# Reading the interface between a minibinder and YwaC

The starting design is a 65-residue minibinder that lays its second and third helices against a mostly helical surface of its target, the GTP pyrophosphokinase YwaC from Bacillota.

Target sequence: MDLKECKDFKDFEEIKTELVRFMMRYKLALDEFNKRIEILKHEFCQIHDYNPIEHVKSRLKTPESIFKKLKRKGFDISLSSIRENIQDIAGVRITCSFISDIYELSEMLQAQKDIKLVACKDYIKNPKTNGYKSLHLILKVPVFVSGKREETYVEVQIRTIAMDFWASLEHKIYYKYDKDIPERLMRELKAAADSVAELDRKMENIHKEIKHLKEAEGIDEKVDFDDGTQEIFINNQRFVIPYEFLIENFKAEK

Starting binder sequence: SPELERVEAEGKREMRRVGAGFSDDNRLVFELFFDLLLAAAKKAGGSPAEIRALLNAFNEFWRRQ

Folding the sequences together gives this model.
């Protein structure tokens, strides 16, 4: 975008039109991606007899956040630089039930013939130093603007409920201390992240055990996660596990 | 420069006032446009007076939308 072209309202109108088109691409990419996620939910339910996707949340990065990232990374402040260097303007966060669901969803997304994987950062296998765990994908999603096919970046973060809880809490604490968190509290946050990892491992083992029991017993009843509880059938007995049980294991550390 | 910081703050306050009634979509475009315009003017070496005039023209343009 060139200031030499901003001489009157006609120049502003042309720039406005360009910016509307620019932002529209990211909105359309989110809409396209969300539609595919809804289709994948149905496929998951048929494969697993439960819905492994707990929540899907999407957002567009604010202009303020875009410019903060450009400055922090030392990129030029221009529309072309934003297009080339900022890959997380369109962001989607997906919360899954189990760690295995994260990787299965990732594979299903990458199997979409017209979605291209740009980058994959596996912070579940290789956590950040602060203990942050998530699977990050940078995808190129096709959109159609004025009859033309364009590929637009979408950042997808796939997590368990426990990983998302930890990340949300760490974010709130980080803001309260204005990025100057005492070292002792940082160690406590890291210890909490380790507890989250242990909880997720235990829940994955329980998940595998239920699958084994259903295969051995011929149990065919669907497990429903939509109302904040889990129902398991063992020897014709129904067991209900509330989400609060998962959270209480996290709080057991003192 | 303190004068430039004051001009920017004044322009940003007016931008928020003009955009208060905008739809979410228009507000995103409006804010992106403002920030790109300000960055370009500063890169071009614009004086505080020149930047004030530019931001006033921009905010007037959006008032008429």
């Amino acid at each position: 975008m060139d200031l030499k072209e901003c001489k009157d309202f006609k120049d502003f109108e042309e720039i406005k039109t360009e910016l509307v088109r620019f932002m529209m691409r990211y909105k359309l990419a989110l809409d396209e991606f969300n539609k595919r996620i809804e289709i994948l939910k149905h496929e998951f339910c048929q494969i697993h007899d439960y819905n492994p996707i707990e929540h899907v949340k999407s957002r567009l990065k604010t202009p303020e956040s875009i410019f903060k990232k450009l400055k922090r990374k030392g990129f030029d402040i221009s529309l072309s630089s934003i297009r080339e260097n900022i890959q997380d303007i369109a962001g989607v966060r997906i919360t899954c039930s189990f760690i295995s669901d994260i990787y299965e969803l990732s594979e299903m997304l990458q199997a979409q013939k017209d979605i291209k994987l740009v980058a994959c950062k596996d912070y579940i296998k290789n956590p950040k130093t602060n203990g942050y765990k998530s699977l990050h994908l940078i995808l190129k999603v096709p959109v159609f603007v004025s009859g033309k096919r364009e590929e637009t970046y979408v950042e997808v973060q796939i997590r368990t409920i426990a990983m998302d809880f930890w990340a949300s809490l760490e974010h709130k604490i980080y803001y309260k201390y204005d990025k100057d968190i005492p070292e002792r509290l940082m160690r406590e946050l890291k210890a909490a992240a380790d507890s989250v990892a242990e909880l997720d491992r235990k829940m994955e083992n329980i998940h595998k055990e239920i699958k084994h029991l259903k295969e051995a017993e011929g149990i065919d009843e669907k497990v429903d996660f939509d109302d904040g509880t889990q129902e398991i059938f063992i020897n014709n007995q129904r067991f209900v596990i509330p989400y609060e049980f998962l959270i209480e294991n996290f709080k057991a550390e003192k | 420069s303190p004068e430039l910081e004051r001009v920017e703050a004044e322009g940003k306050r007016e931008m928020r006032r003009v955009g208060a009634g905008f739809s979410d979509d228009n507000r995103l475009v409006f804010e992106l446009f403002f920030d790109l315009l300000l960055a370009a003017a500063k890169k071009a070496g614009g004086s505080p007076a020149e930047i004030r005039a530019l931001l006033n023209a921009f905010n007037e343009f959006w008032r008429r939308q």

Along the binder's second helix, Leu28, Val29, Leu32, Phe33, Leu36 and Leu37 form a nonpolar strip, flanked by salt bridges from Asp25 to target Lys27 and from Lys43 to target Asp76. The third helix gathers around target Phe9, Phe12 and Lys16. All structures and outcomes here are computed predictions, untested by experiment.

Each design makes one substitution in the baseline, the best binder so far, which at first is the starting design.

## The middle of the second helix

What follows from changing binder phenylalanine 33 to methionine?

Predicted binding is greatly reduced. The ring lies against target Phe12, Ile15, Lys16 and Leu19, whereas the methionine design cannot be placed reliably. A flexible chain may anchor this particular binder less well than a rigid ring, but there are no dependable new contacts to judge from.

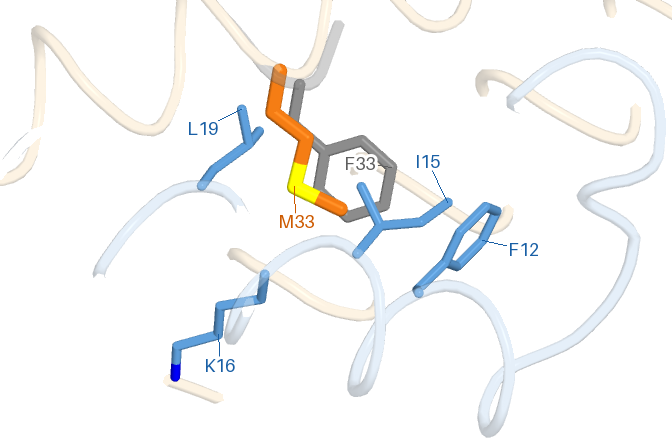
Phenylalanine 33 to methionine, with the old side chain gray, the new one orange, and target Phe12, Ile15, Lys16 and Leu19 blue. Here and below, any dashes link polar atoms that lie close in one sampled model; the text follows the consensus of the predictions, so the two can differ.

And if binder phenylalanine 33 goes to glutamine?

Again predicted binding is sharply reduced, and the binder's position is uncertain. A polar amide is probably a poor match for the largely nonpolar patch that the ring covers. The baseline stands.

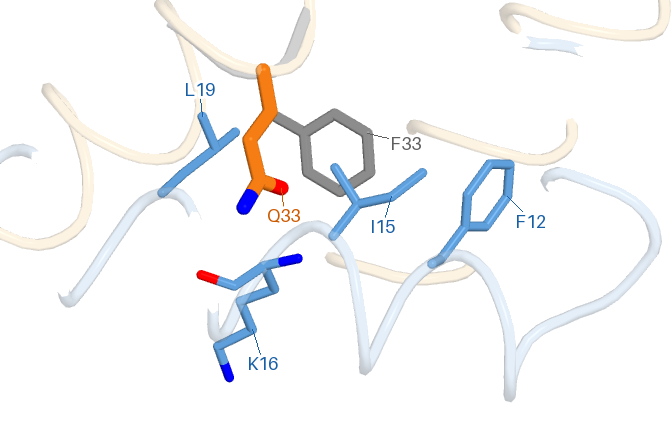
Phenylalanine 33 to glutamine, overlaid on the earlier design's pose, with target Phe12, Ile15, Lys16 and Leu19.

## The connecting loop and third helix

How does the design fare on changing binder glycine 46 to lysine?

Predicted binding is greatly improved, and Lys46 enters the baseline. The loop glycine has no lasting contact with the target, and lysine only grazes target Lys4. Elsewhere, binder Leu28 gains target Leu60 and binder Leu37 gains target Cys6, while binder Leu32 loses target Leu19. The lysine's own contact hardly explains so large an effect; replacing flexible glycine may steady the loop and its neighboring helices.

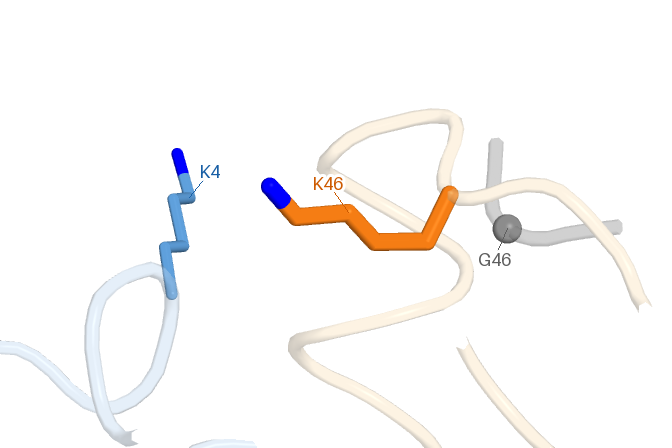
Glycine 46 to lysine, with target Lys4.

In the third helix, what comes of changing binder leucine 54 to tyrosine?

The substitution leaves predicted binding much reduced, so Leu54 stays. Leucine rests against target Phe12, but tyrosine merely brushes that ring and target Cys6, and binder Leu36 loses target Leu79. The longer, stiffer side chain seems unable to settle where leucine does.

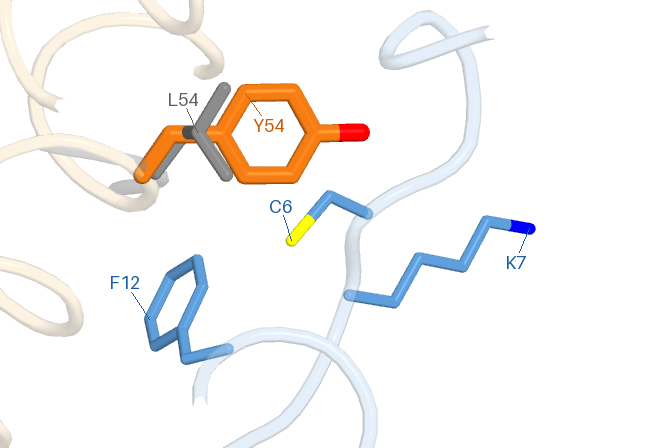
Leucine 54 to tyrosine, with target Cys6, Lys7 and Phe12.

What is the effect of changing binder glutamate 60 to aspartate?

Predicted binding is essentially unchanged, and the baseline keeps Glu60. Both acids lean on target Phe9 from the third helix, suggesting that the extra carbon matters little. Binder Leu36 loses target Leu79 here too, at no evident cost.

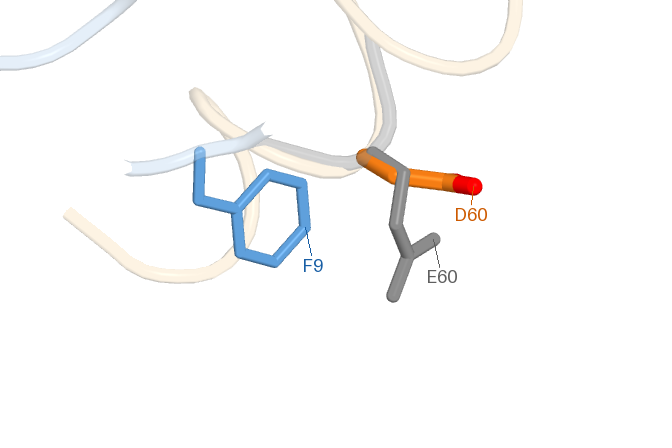
Glutamate 60 to aspartate, with target Phe9.

## Around target Phe12 and Lys16

With Lys46 in the binder, what does changing phenylalanine 33 to methionine do?

This time predicted binding is improved, and Met33 is carried forward. Methionine meets the same target residues as the ring, Phe12, Ile15, Lys16 and Leu19, while binder Leu36 gains target Leu19. Its pliable nonpolar chain may let the helix settle closer once the loop is altered. The two methionine designs differ only at binder position 46, so a substitution's value can depend on a residue well along the chain.

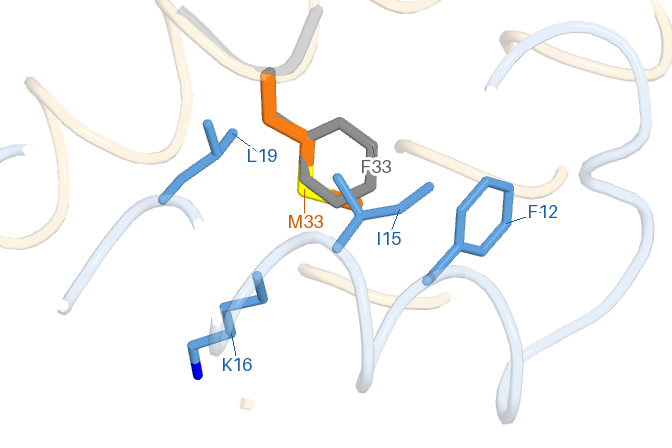
Phenylalanine 33 to methionine, with target Phe12, Ile15, Lys16 and Leu19.

Near the end of the third helix, what happens on changing binder phenylalanine 61 to histidine?

Predicted binding is strongly reduced, and Phe61 remains. Phenylalanine touches target Phe9, Phe12, Glu13 and Lys16. Histidine gives up target Lys16 and adds a hydrogen bond to target Glu13. Among other shifts, binder Met33 loses target Phe12 as binder Trp62 gains it, and binder Leu37 loses target Leu3. The hydrogen bond apparently cannot make up for a smaller, more polar ring in this aromatic cluster.

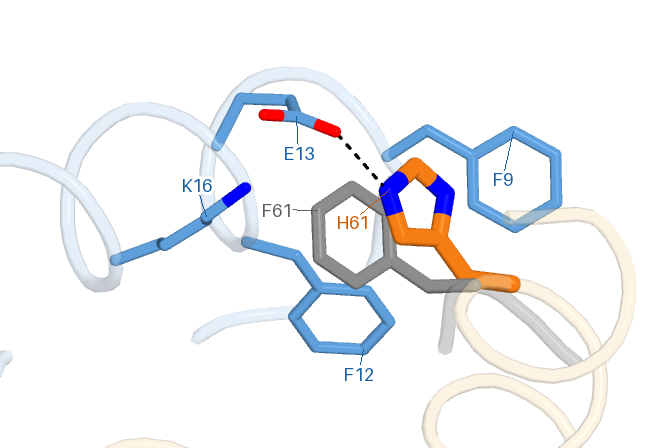
Phenylalanine 61 to histidine, with target Phe9, Phe12, Glu13 and Lys16.

How does changing binder methionine 33 to valine turn out?

It leaves predicted binding greatly reduced, so Met33 is retained. No trustworthy arrangement of the complex emerges. Valine is nonpolar, but it is probably too short to span the patch from target Phe12 to Leu19, and its branching near the backbone is less suited to a helix.

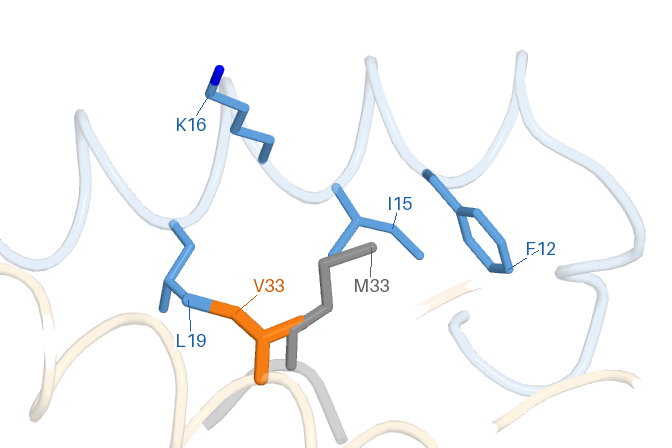
Methionine 33 to valine, with target Phe12, Ile15, Lys16 and Leu19.

## Along the second helix

At the end of this helix, what results from changing binder lysine 43 to histidine?

Predicted binding is reduced, and Lys43 stays. Its salt bridge with target Asp76 disappears, and histidine finds no consistent partner. Binder Leu36 also loses target Ser78 and Leu79, although other contacts form, including binder Ala39 with target Phe67. Shorter and mostly uncharged, histidine is likely a poor stand-in opposite an acid.

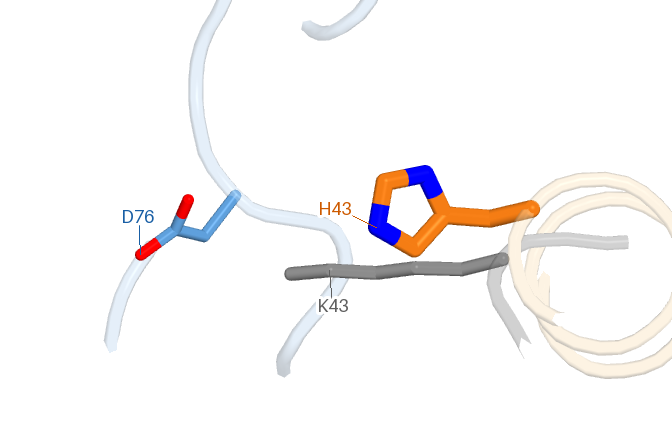
Lysine 43 to histidine, with target Asp76.

What about changing binder valine 29 to tryptophan?

Here predicted binding is heavily reduced, and the baseline holds. Valine sits against target Val20, while the tryptophan design has no reliable placement. The helices may approach too closely at this point to admit a double ring.

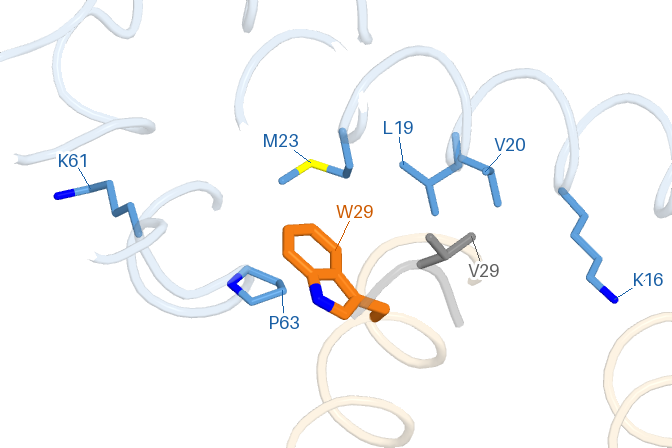
Valine 29 to tryptophan, with target Lys16, Leu19, Val20, Met23, Lys61 and Pro63.

One position earlier, what follows from changing binder leucine 28 to tryptophan?

Predicted binding is improved, and Trp28 joins the baseline. Leucine contacts target Met23, Leu60 and Pro63. Tryptophan keeps these, reaches target Phe22 and Ile66, and forms a hydrogen bond to the backbone of target Lys61. Binder Asp25 and Val29 also gain target Met23, while binder Leu32 trades it for target Phe22. The site appears to have room for a broad ring and a partner for its NH group.

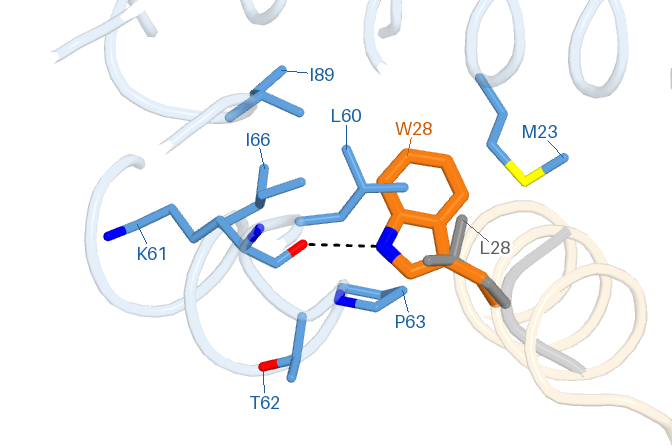
Leucine 28 to tryptophan, with target residues including Met23, Leu60, Lys61, Pro63 and Ile66.

How does the complex respond to changing binder leucine 32 to tyrosine?

Its predicted binding is greatly reduced, so Leu32 is kept. Leucine nestles among target Phe22, Pro63 and Phe67. Tyrosine leaves target Phe22, extends to target Leu19, Leu79 and Ile82, and the binder shifts. Binder Lys12 and Arg16 form salt bridges with target Glu64, but binder Asp25, Val29 and Met33 lose their packing against target Lys27, Met23 and Lys16, respectively. The larger side chain seems to lever the helix out of its seat.

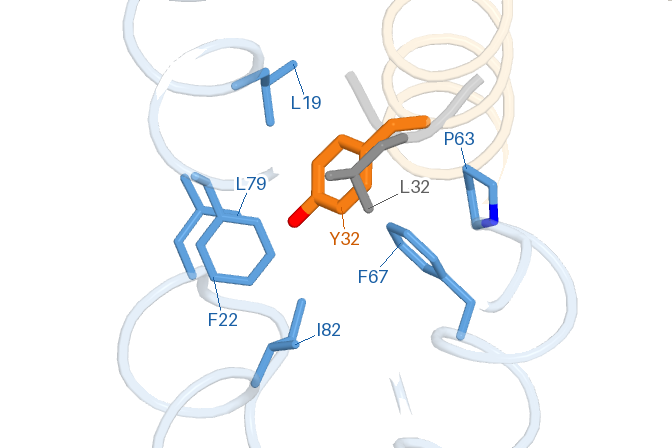
Leucine 32 to tyrosine, with target Leu19, Phe22, Pro63, Phe67, Leu79 and Ile82.

## Facing target Leu3, Ile77 and Pro63

What does changing binder alanine 40 to tyrosine do?

Predicted binding is about the same, and Ala40 stays. Either side chain touches target Leu3 from the second helix. The ring finds no further partner, suggesting that its extra bulk lies mostly in solvent.

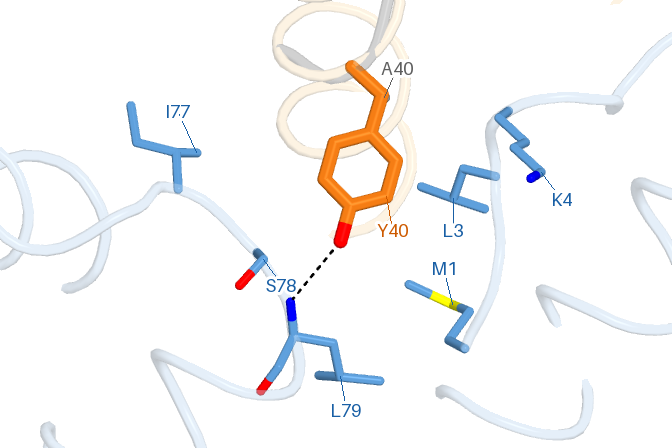
Alanine 40 to tyrosine, with target Met1, Leu3, Lys4, Ile77, Ser78 and Leu79.

Next door, what comes of changing binder alanine 39 to glutamate?

This leaves predicted binding effectively unchanged, and the substitution is not kept. Glutamate preserves alanine's contact with target Ile77, perhaps through its carbon stem. Binder Lys43 gains a hydrogen bond to that isoleucine's backbone, without evident benefit.

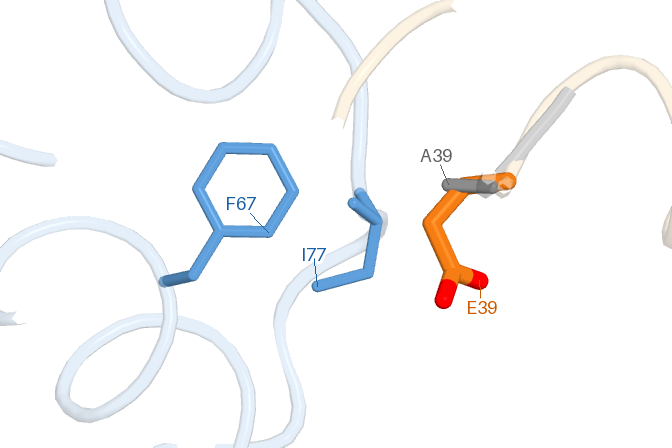
Alanine 39 to glutamate, with target Phe67 and Ile77.

Earlier in the same helix, what happens on changing binder glutamate 31 to aspartate?

Predicted binding is practically unchanged, so Glu31 remains. Both acids touch target Pro63, a contact that apparently does not need the longer chain.

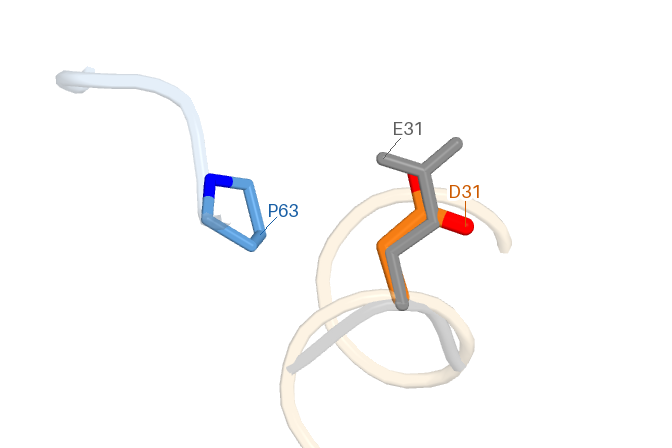
Glutamate 31 to aspartate, with target Pro63.

How does changing binder glutamate 31 to histidine compare?

The design is level with the baseline in predicted binding and does not replace it. Histidine also rests on target Pro63, which suggests that the negative charge is dispensable.

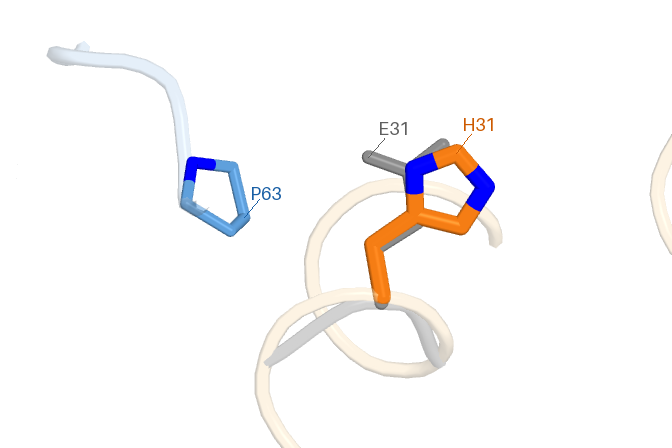
Glutamate 31 to histidine, with target Pro63.

What is the result of changing binder glutamate 31 to lysine?

Once more predicted binding is about unchanged, and Glu31 stays. Lysine keeps the contact with target Pro63 and adds a salt bridge to target Glu64. Such pairs often contribute little when water competes for the charges, which may be the case here.

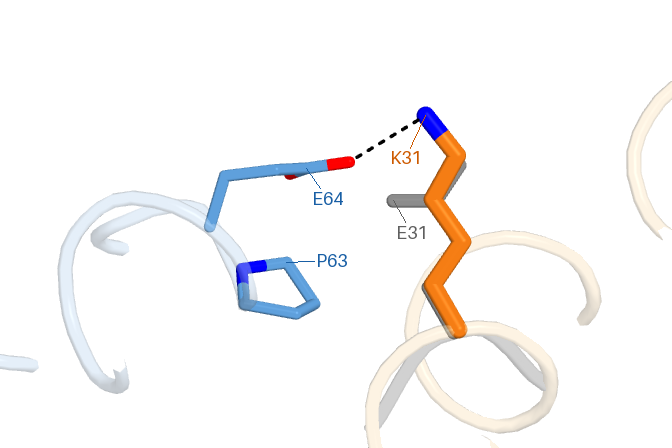
Glutamate 31 to lysine, with target Pro63 and Glu64.

## The whole interface

The best design combines glycine 46 to lysine, phenylalanine 33 to methionine and leucine 28 to tryptophan. Its predicted binding is greatly improved over the start, and its interface is modelled with confidence.

Final binder sequence: SPELERVEAEGKREMRRVGAGFSDDNRWVFELMFDLLLAAAKKAGKSPAEIRALLNAFNEFWRRQ

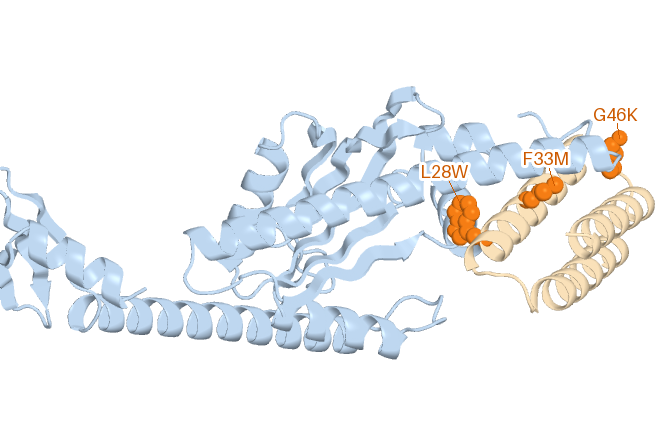
The final complex, with the target pale blue, the binder pale orange and the side chains that differ from the start as orange spheres.

The predictions favor a nonpolar face with each side chain sized to its site. On the binder's second helix, that means tryptophan at 28 near target Pro63 and the Lys61 backbone, compact valine at 29, and leucine at 32 against target Phe67. Binder position 33 calls for a nonpolar side chain with reach; methionine surpasses phenylalanine only with the favored lysine at loop position 46. On the third helix, binder Leu54 and Phe61 cover target Phe12, while at the interface's edge binder Lys43 pairs with target Asp76.

Binder positions 31, 39, 40 and 60 tolerate the substitutions tried, with no clear gain. The predictions argue against bulky rings at 29, 32 and 54, glutamine or valine at 33, and histidine at 43 or 61. They also caution against giving up well-fitted nonpolar packing for a new hydrogen bond or salt bridge.